# Mutations in a minibinder against the bacterial nucleoid-associated protein Cabys_3272

Target sequence: MLDMNNILKQAQKMQEEMKKVQDSLASVTVEGSAGGGMVKVIANCKLEILSIKIEPDILKEEDQEMIEDLLVAAVNQAIQNAQKRAEEEMKKVTGGLLGNLNLPDGFKFPGL

Starting binder sequence: PSRRELRRRAYEILGNPENFTTDEDGLDALKEITEILRDASDNPIKRRFVDILAHFILGLIIEAPDQGDVTLEELKQIIPVFFDILLDFLDID

Predicted starting complex, target first:
């Protein structure tokens, strides 16, 4: 027999904990880089780019296409690292609450 | 998609009596509503949060059967609550 008040209470508690994680993600930073460190990008786990640093020596090369390619690579790596780190942060908070649940094998929502 | 549009689509699923003729139909309706919410955001982090929260709520429903299987009437009562919790989390205007 389902207790609607208990289900609502537990779902709201999980929503509150996930909101806390979501709010904390702005304070969690990661780095992406390209060209052996010639371009370094700092992002947070809310997928905001915080800084881009380019080694001055590559600016002297006057190869705009190369610099742009390095920037794309470093930004993409920073985004990938931020997504991975955000997943880790979510698992730290949700692991205890989810670990108390026994779901039947083979029953899953799409995307889980 | 706006909050109003997402709610309208969910209510169309909930208001169709053919979606609630069996327990399997009710679970399929829950899955369809979850997909609507998951697909409402292009942000991969928000989509992952929806997946986790939906998984947790479904687990609460399934784990409750220490007292028996979830009934169709219980599903009809839970799904609107489930939808509103997920929709509020997505912070869609």
């Amino acid at each position: 027999m389902l207790d609607m008040n208990n289900i609502l209470k537990q779902a709201q508690k999980m929503q509150e904990e996930m909101k806390k994680v979501q709010d904390s993600l702005a304070s969690v930073t990661v780095e992406g880089s390209a060209g052996g460190g010639m371009v370094k990008v700092i992002a947070n786990c809310k997928l905001e780019i915080l800084s881009i640093k380019i080694e001055p020596d590559i600016l002297k090369e006057e190869d705009q296409e190369m610099i742009e390619d390095l920037l794309v690579a470093a930004v993409n790596q920073a985004i990938q690292n931020a997504q991975k780190r955000a997943e880790e942060e979510m698992k730290k908070v949700t692991g205890g609450l989810l670990g108390n649940l026994n779901l039947p094998d083979g029953f899953k929502f799409p995307g889980l | 998609p706006s909050r109003r549009e997402l709610r309208r689509r969910a209510y169309e699923i909930l208001g169709n009596p053919e979606n609630f003729t069996t327990d399997e139909d009710g679970l399929d309706a829950l899955k369809e509503i979850t997909e609507i919410l998951r697909d409402a955001s292009d942000n991969p982090i928000k989509r992952r949060f929806v997946d986790i929260l939906a998984h947790f709520i479904l687990g609460l429903i399934i784990e409750a059967p220490d007292q028996g299987d979830v009934t169709l009437e219980e599903l009809k009562q839970i799904i609107p609550v489930f939808f509103d919790i997920l929709l509020d989390f997505l912070d869609i205007d």

All structures and effects on binding described here were computed, and none was measured.

## Helix 3 and the target's helices

The first design introduced I52M+I61R into helix 3 of the binder. Ile52 had rested against target Met18, Met90 and Thr94, while Ile61 had only grazed target Leu2. The pair was predicted to be harmful, and the starting sequence remained the current lead. No reliable bound structure emerged, so neither mutation could be blamed through its contacts.

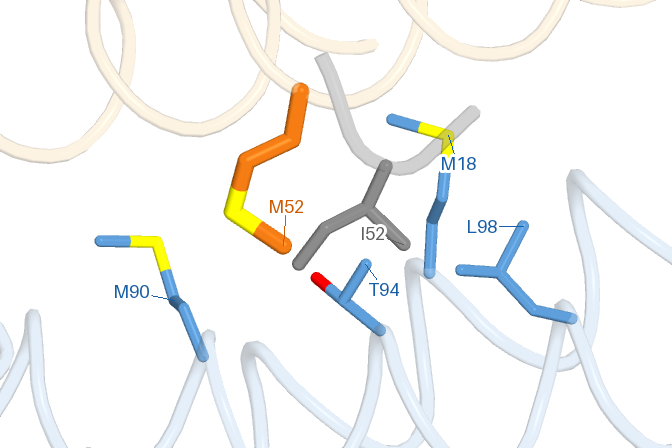
I52M near target Met18, Met90, Thr94 and Leu98, with the old side chain in gray, the new one in orange and target residues in blue. Dashes in these pictures mark polar contacts in a single prediction; only those that persist from model to model count as bonds in the text.

I45V shortened a helix 3 side chain that lay against target Leu47 and Ala86. Computed binding stayed about level, and the mutation was set aside. Valine reached both of the same partners, suggesting that the extra carbon of isoleucine added little.

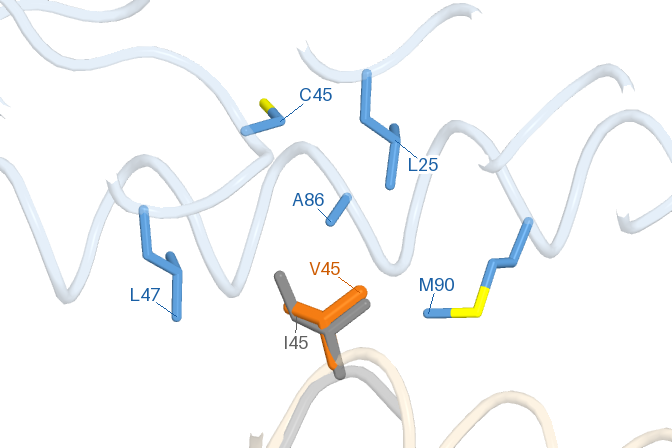
I45V among target Leu25, Cys45, Leu47, Ala86 and Met90.

K46Q+D69S replaced a helix 3 lysine that brushed target Gln22 and a loop aspartate with no lasting target contact. This design was expected to enhance affinity and became the current lead. Gln46 still only skimmed target Gln22 and Ser69 found no partner, although binder Ile45 gained target Gln83. The mutated residues' own contacts did not explain the gain.

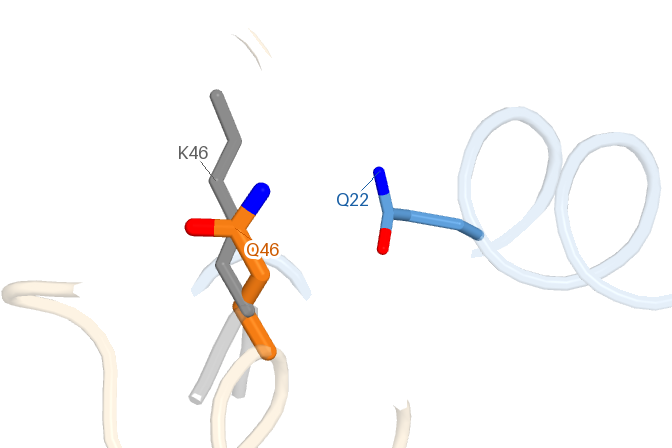
K46Q beside target Gln22.

In E35D+F49M+H55D, Glu35 of helix 2 had no steady partner in the current lead. On helix 3, Phe49 had touched target Met18, Gln22, Leu25 and Met90, and His55 had met target Leu98, Leu101, Leu103, Phe109 and Leu112. The combination was predicted to be harmless but offered no advantage and was not kept. Met49 added target Val21, whereas Asp55 exchanged its whole hydrophobic cluster for target Pro110. Binder Glu63 also lost a hydrogen bond to the backbone of target Asn102, so gains and losses may have cancelled.

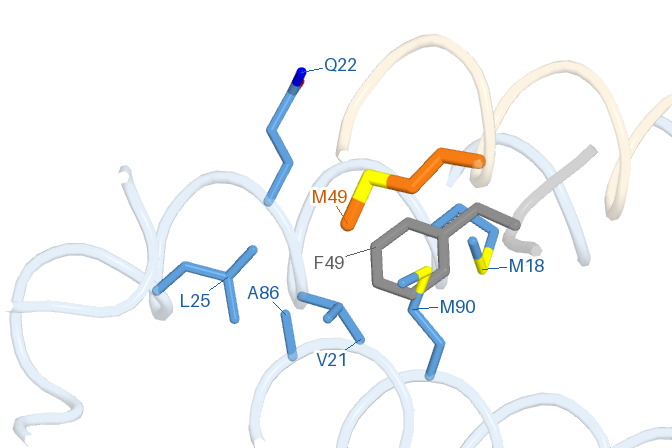
F49M among target Met18, Val21, Gln22, Leu25, Ala86 and Met90.

T21E+I45V+F49M joined two earlier mutations to one at Thr21, a loop residue outside the interface. Ile45 had contacted target Leu47, Gln83 and Ala86, and Phe49 still lay against target Met18, Gln22, Leu25 and Met90. Computed binding went up, and all three mutations were carried forward. Val45 kept the same partners, Met49 traded target Leu25 for Val21, and binder Asn43 gained a hydrogen bond to the backbone of target Lys46. Flexible methionine may have fitted this largely aliphatic surface better than a rigid ring, but no design isolated its contribution.

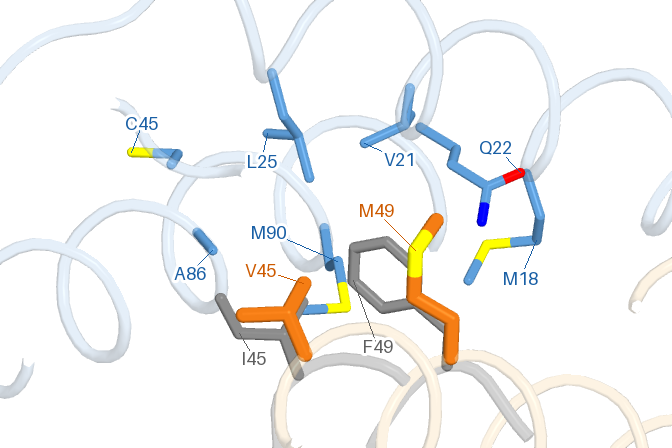
F49M and I45V with target Met18, Val21, Gln22, Leu25, Cys45, Ala86 and Met90.

## The periphery and the hydrophobic center

D25E lengthened an acidic side chain in helix 2 that made no sustained contact with the target. The mutation was predicted to be helpful and joined the current lead. Glu25 also stayed off the target, while binder Phe89 picked up target Gln22. Glutamate generally suits helices better than aspartate and may have steadied the binder, but no direct contact accounted for the result.

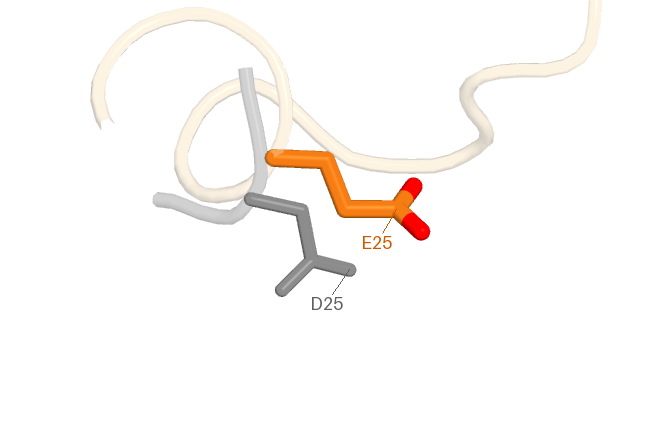
D25E, with the old binder laid onto the new pose and no target residue near enough to draw.

M49T+F56M altered two hydrophobic residues of helix 3. Met49 had engaged target Met18, Val21, Gln22 and Met90, and Phe56 had nestled among target Met14, Leu98, Leu101 and Phe109. Computed binding fell sharply, and the design was dropped. The complex could not be modelled with confidence, leaving the new contacts unknown. A short, polar threonine and the loss of an aromatic ring plausibly left both patches underfilled, though the two effects could not be separated.

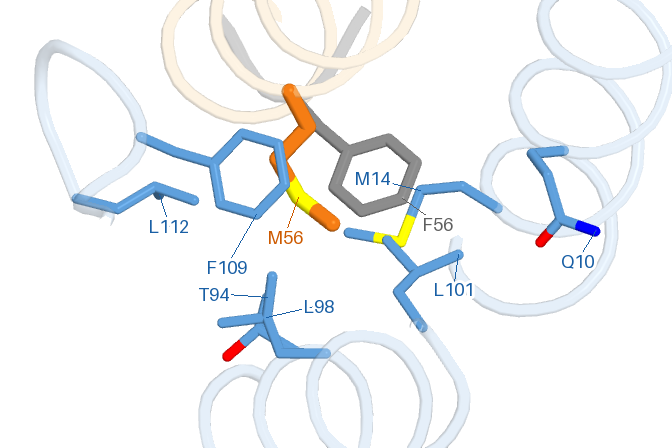
F56M, laid onto the earlier design's pose, with target residues including Met14, Leu98, Leu101 and Phe109.

E18G removed the side chain of a binder loop residue that had no stable partner on the target. It was expected to reduce affinity and was not retained. Gly18 made no lasting contact either, so the interface offered no explanation. Glycine may have loosened the loop by allowing more backbone freedom.

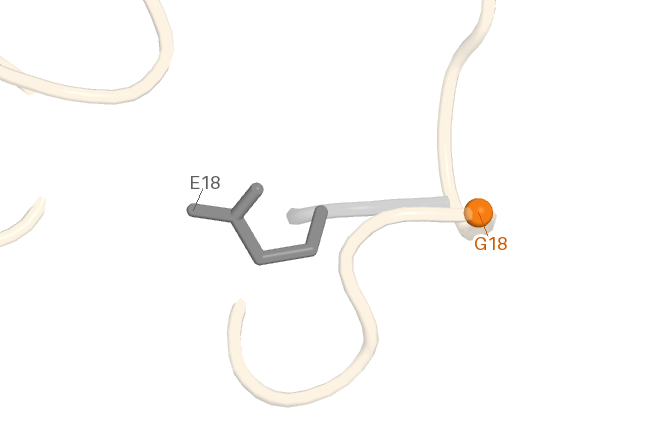
E18G, with the old binder laid onto the new pose and no target residue within drawing range.

T34K placed a positive charge on helix 2, where Thr34 had touched target Phe109 at the start but no longer did so consistently. Predicted affinity hardly moved, and the current lead stood. Lys34 likewise had no steady partner, which probably explained the tolerance.

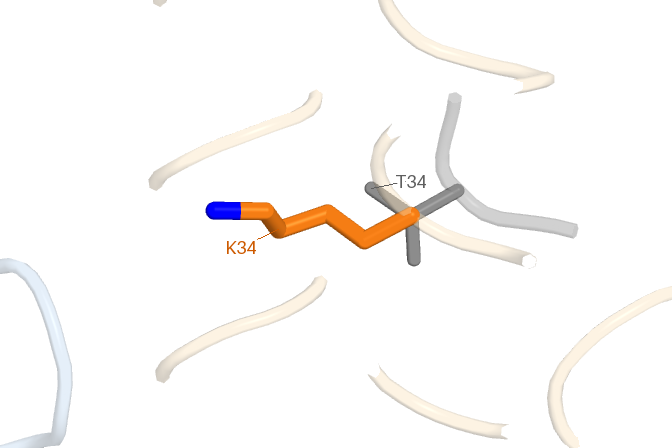
T34K, with no target residue close enough to be shown.

## Around the target's termini and elsewhere on the binder

F20I+H55D+I61T changed one loop residue and two in helix 3. Phe20 lay outside the interface, His55 by now only grazed target Pro110, and Ile61 lightly touched target Ile7. Together the mutations were predicted to be harmful and were discarded. Asp55 settled against target Pro110, Thr61 stayed marginally in touch with target Ile7, and Ile20 gained no partner. These contacts did not account for the loss, which may have arisen from shrinking two hydrophobic side chains in the binder's own fold.

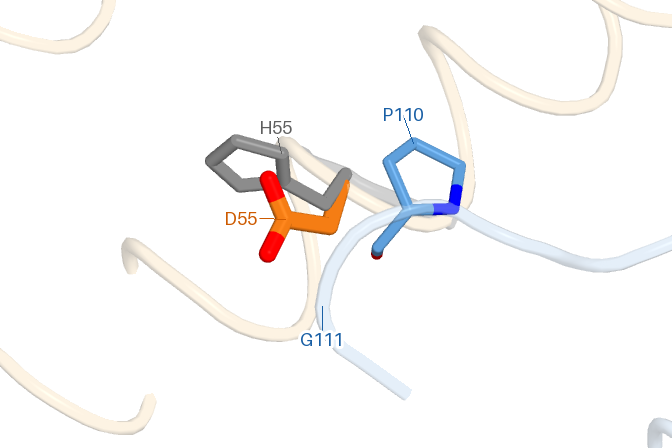
H55D beside target Pro110 and Gly111.

H55D+E63L again replaced the histidine at the edge of target Pro110, along with Glu63, a helix 3 residue lying against target Phe107. The pair was expected to leave affinity about unchanged and was not adopted. Asp55 met target Pro110, and Leu63 reached target Leu2 and Pro104 as well as Phe107. Leucine was chemically suited to these nonpolar neighbors, yet the broader contact brought no net predicted benefit.

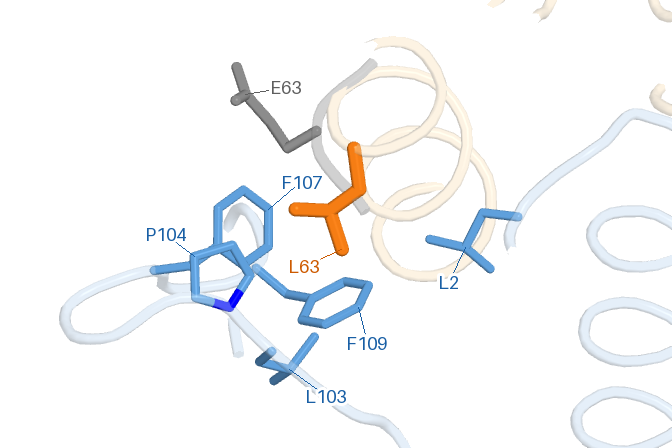
E63L among target Leu2, Leu103, Pro104, Phe107 and Phe109.

H55D+I61T revisited the residues that skimmed target Pro110 and Ile7, this time leaving Phe20 intact. Computed binding went down steeply, and the current lead was retained. Asp55 again lay against target Pro110, while Thr61 had no persistent target contact. Because H55D had appeared in two neutral designs, suspicion fell on the smaller, more polar residue at position 61. The contacts did not show why the loss was greater without F20I.

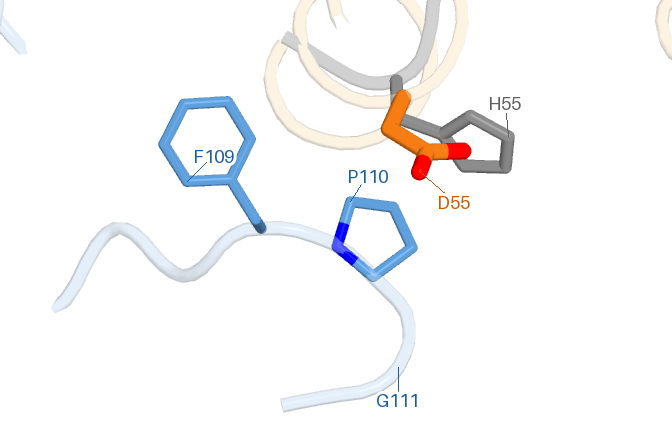
H55D near target Phe109, Pro110 and Gly111.

N19D+P80V changed a loop asparagine and a helix 4 proline, neither in regular contact with the target. This design was expected to reduce affinity greatly and was rejected. Both new residues stayed off the target, while binder Leu60 gained target Leu2 and binder Gln77 gained target Met4. Those additions left the loss unexplained, although removing the proline could have reshaped helix 4.

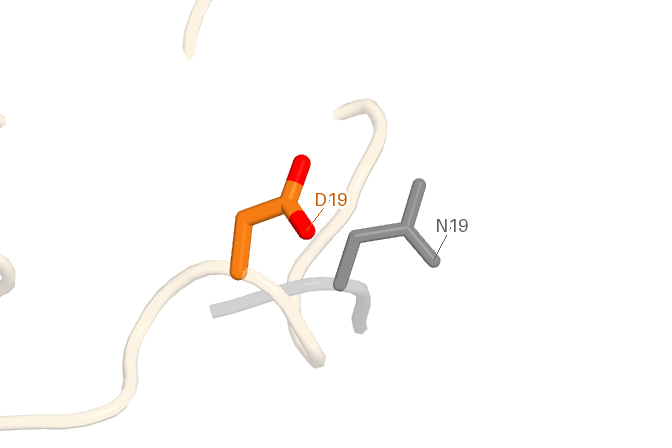
N19D, with the old binder laid onto the new pose and no target residue close enough to appear.

H55D+I61T+E63L combined mutations at the light contacts with target Pro110 and Ile7 and the firmer one with target Phe107. Computed binding went down, so none was carried forward. Asp55 and Leu63 had the same partners as in the neutral H55D+E63L design, and Thr61 had no steady one. That comparison isolated I61T as the cause in this background. Since Ile61 scarcely reached the target, its role may have been to support the binder's fold.

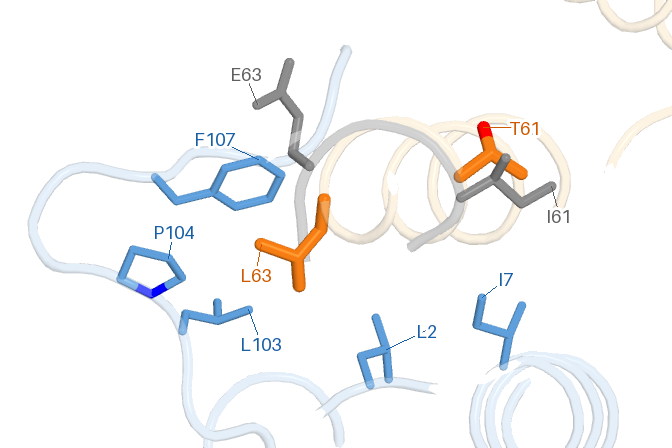
E63L and I61T with target Leu2, Ile7, Leu103, Pro104 and Phe107.

E63F put an aromatic ring in place of the glutamate beside target Phe107. The mutation was predicted to be harmless, without displacing the current lead. Phe63 kept that contact and added target Pro104. Both partners sat in a target loop, which may have been too mobile to reward extra hydrophobic surface.

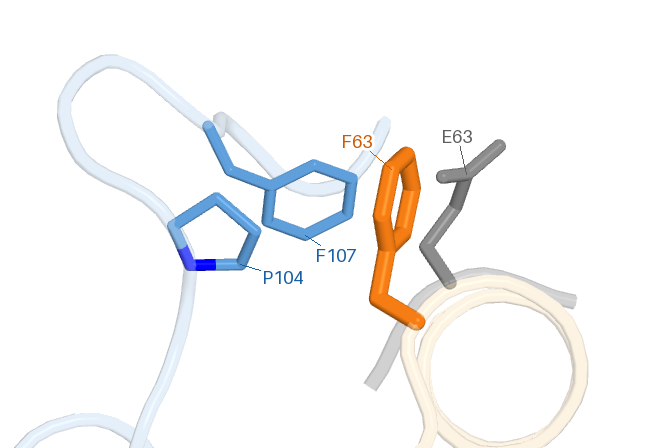
E63F beside target Pro104 and Phe107.

E63L+I78L replaced the same glutamate next to target Phe107 and a helix 4 isoleucine resting on target Met4. Affinity was expected to fall, and the design was not kept. Leu63 again met target Leu2, Pro104 and Phe107, and Leu78 retained target Met4. Given the earlier tolerance at position 63, altered side-chain branching at 78 was the likelier cause, but I78L was never tested alone.

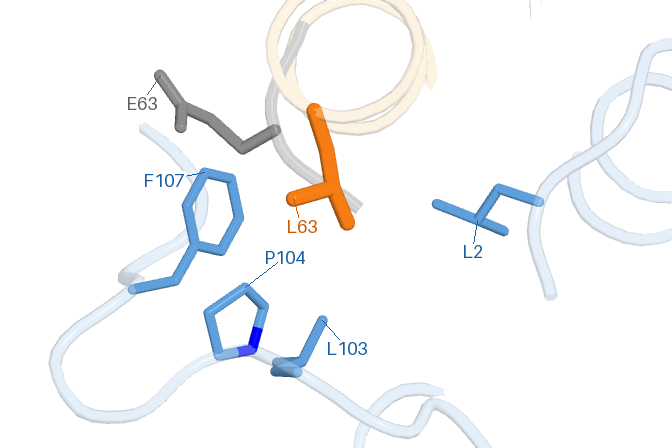
E63L with target Leu2, Leu103, Pro104 and Phe107.

## The interface as a whole

The best design was the one completed by D25E. It carried T21E+D25E+I45V+K46Q+F49M+D69S, and its computed binding was far better than that of the starting binder, with a confidently modelled interface.

Final binder sequence: PSRRELRRRAYEILGNPENFETDEEGLDALKEITEILRDASDNPVQRRMVDILAHFILGLIIEAPDQGSVTLEELKQIIPVFFDILLDFLDID

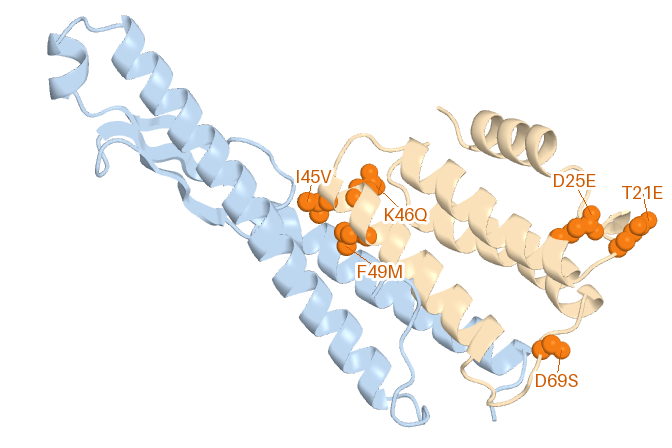
The final complex, with the target in pale blue, the binder in pale orange and side chains that differ from the start as orange spheres.

The predictions favored a mostly hydrophobic face on binder helix 3. Its main elements were valine or isoleucine at 45 against target Leu47 and Ala86, Met49 and Ile52 against target Met18 and Met90, and aromatic Phe56 among target Met14, Leu98, Leu101 and Phe109. Binder Leu53, Ile57 and Leu60 extended this face, while Ile78, Val81, Ile85 and Phe89 of helix 4 followed the target from Met4 to Gln22. Polar anchoring came from a salt bridge between binder Arg48 and target Glu87, and from binder Asn43 bonding to the backbone of target Lys46. Away from these contacts, glutamate was preferred to aspartate at binder position 25.

The predictions gave no reward for hydrophobic bulk at binder position 63, and they argued against glycine at 18 and a polar replacement for Ile61. On the weaker evidence of combined mutations, they also favored keeping a large nonpolar side chain at 49 and leaving Ile52, Phe56, Ile78 and Pro80 unchanged.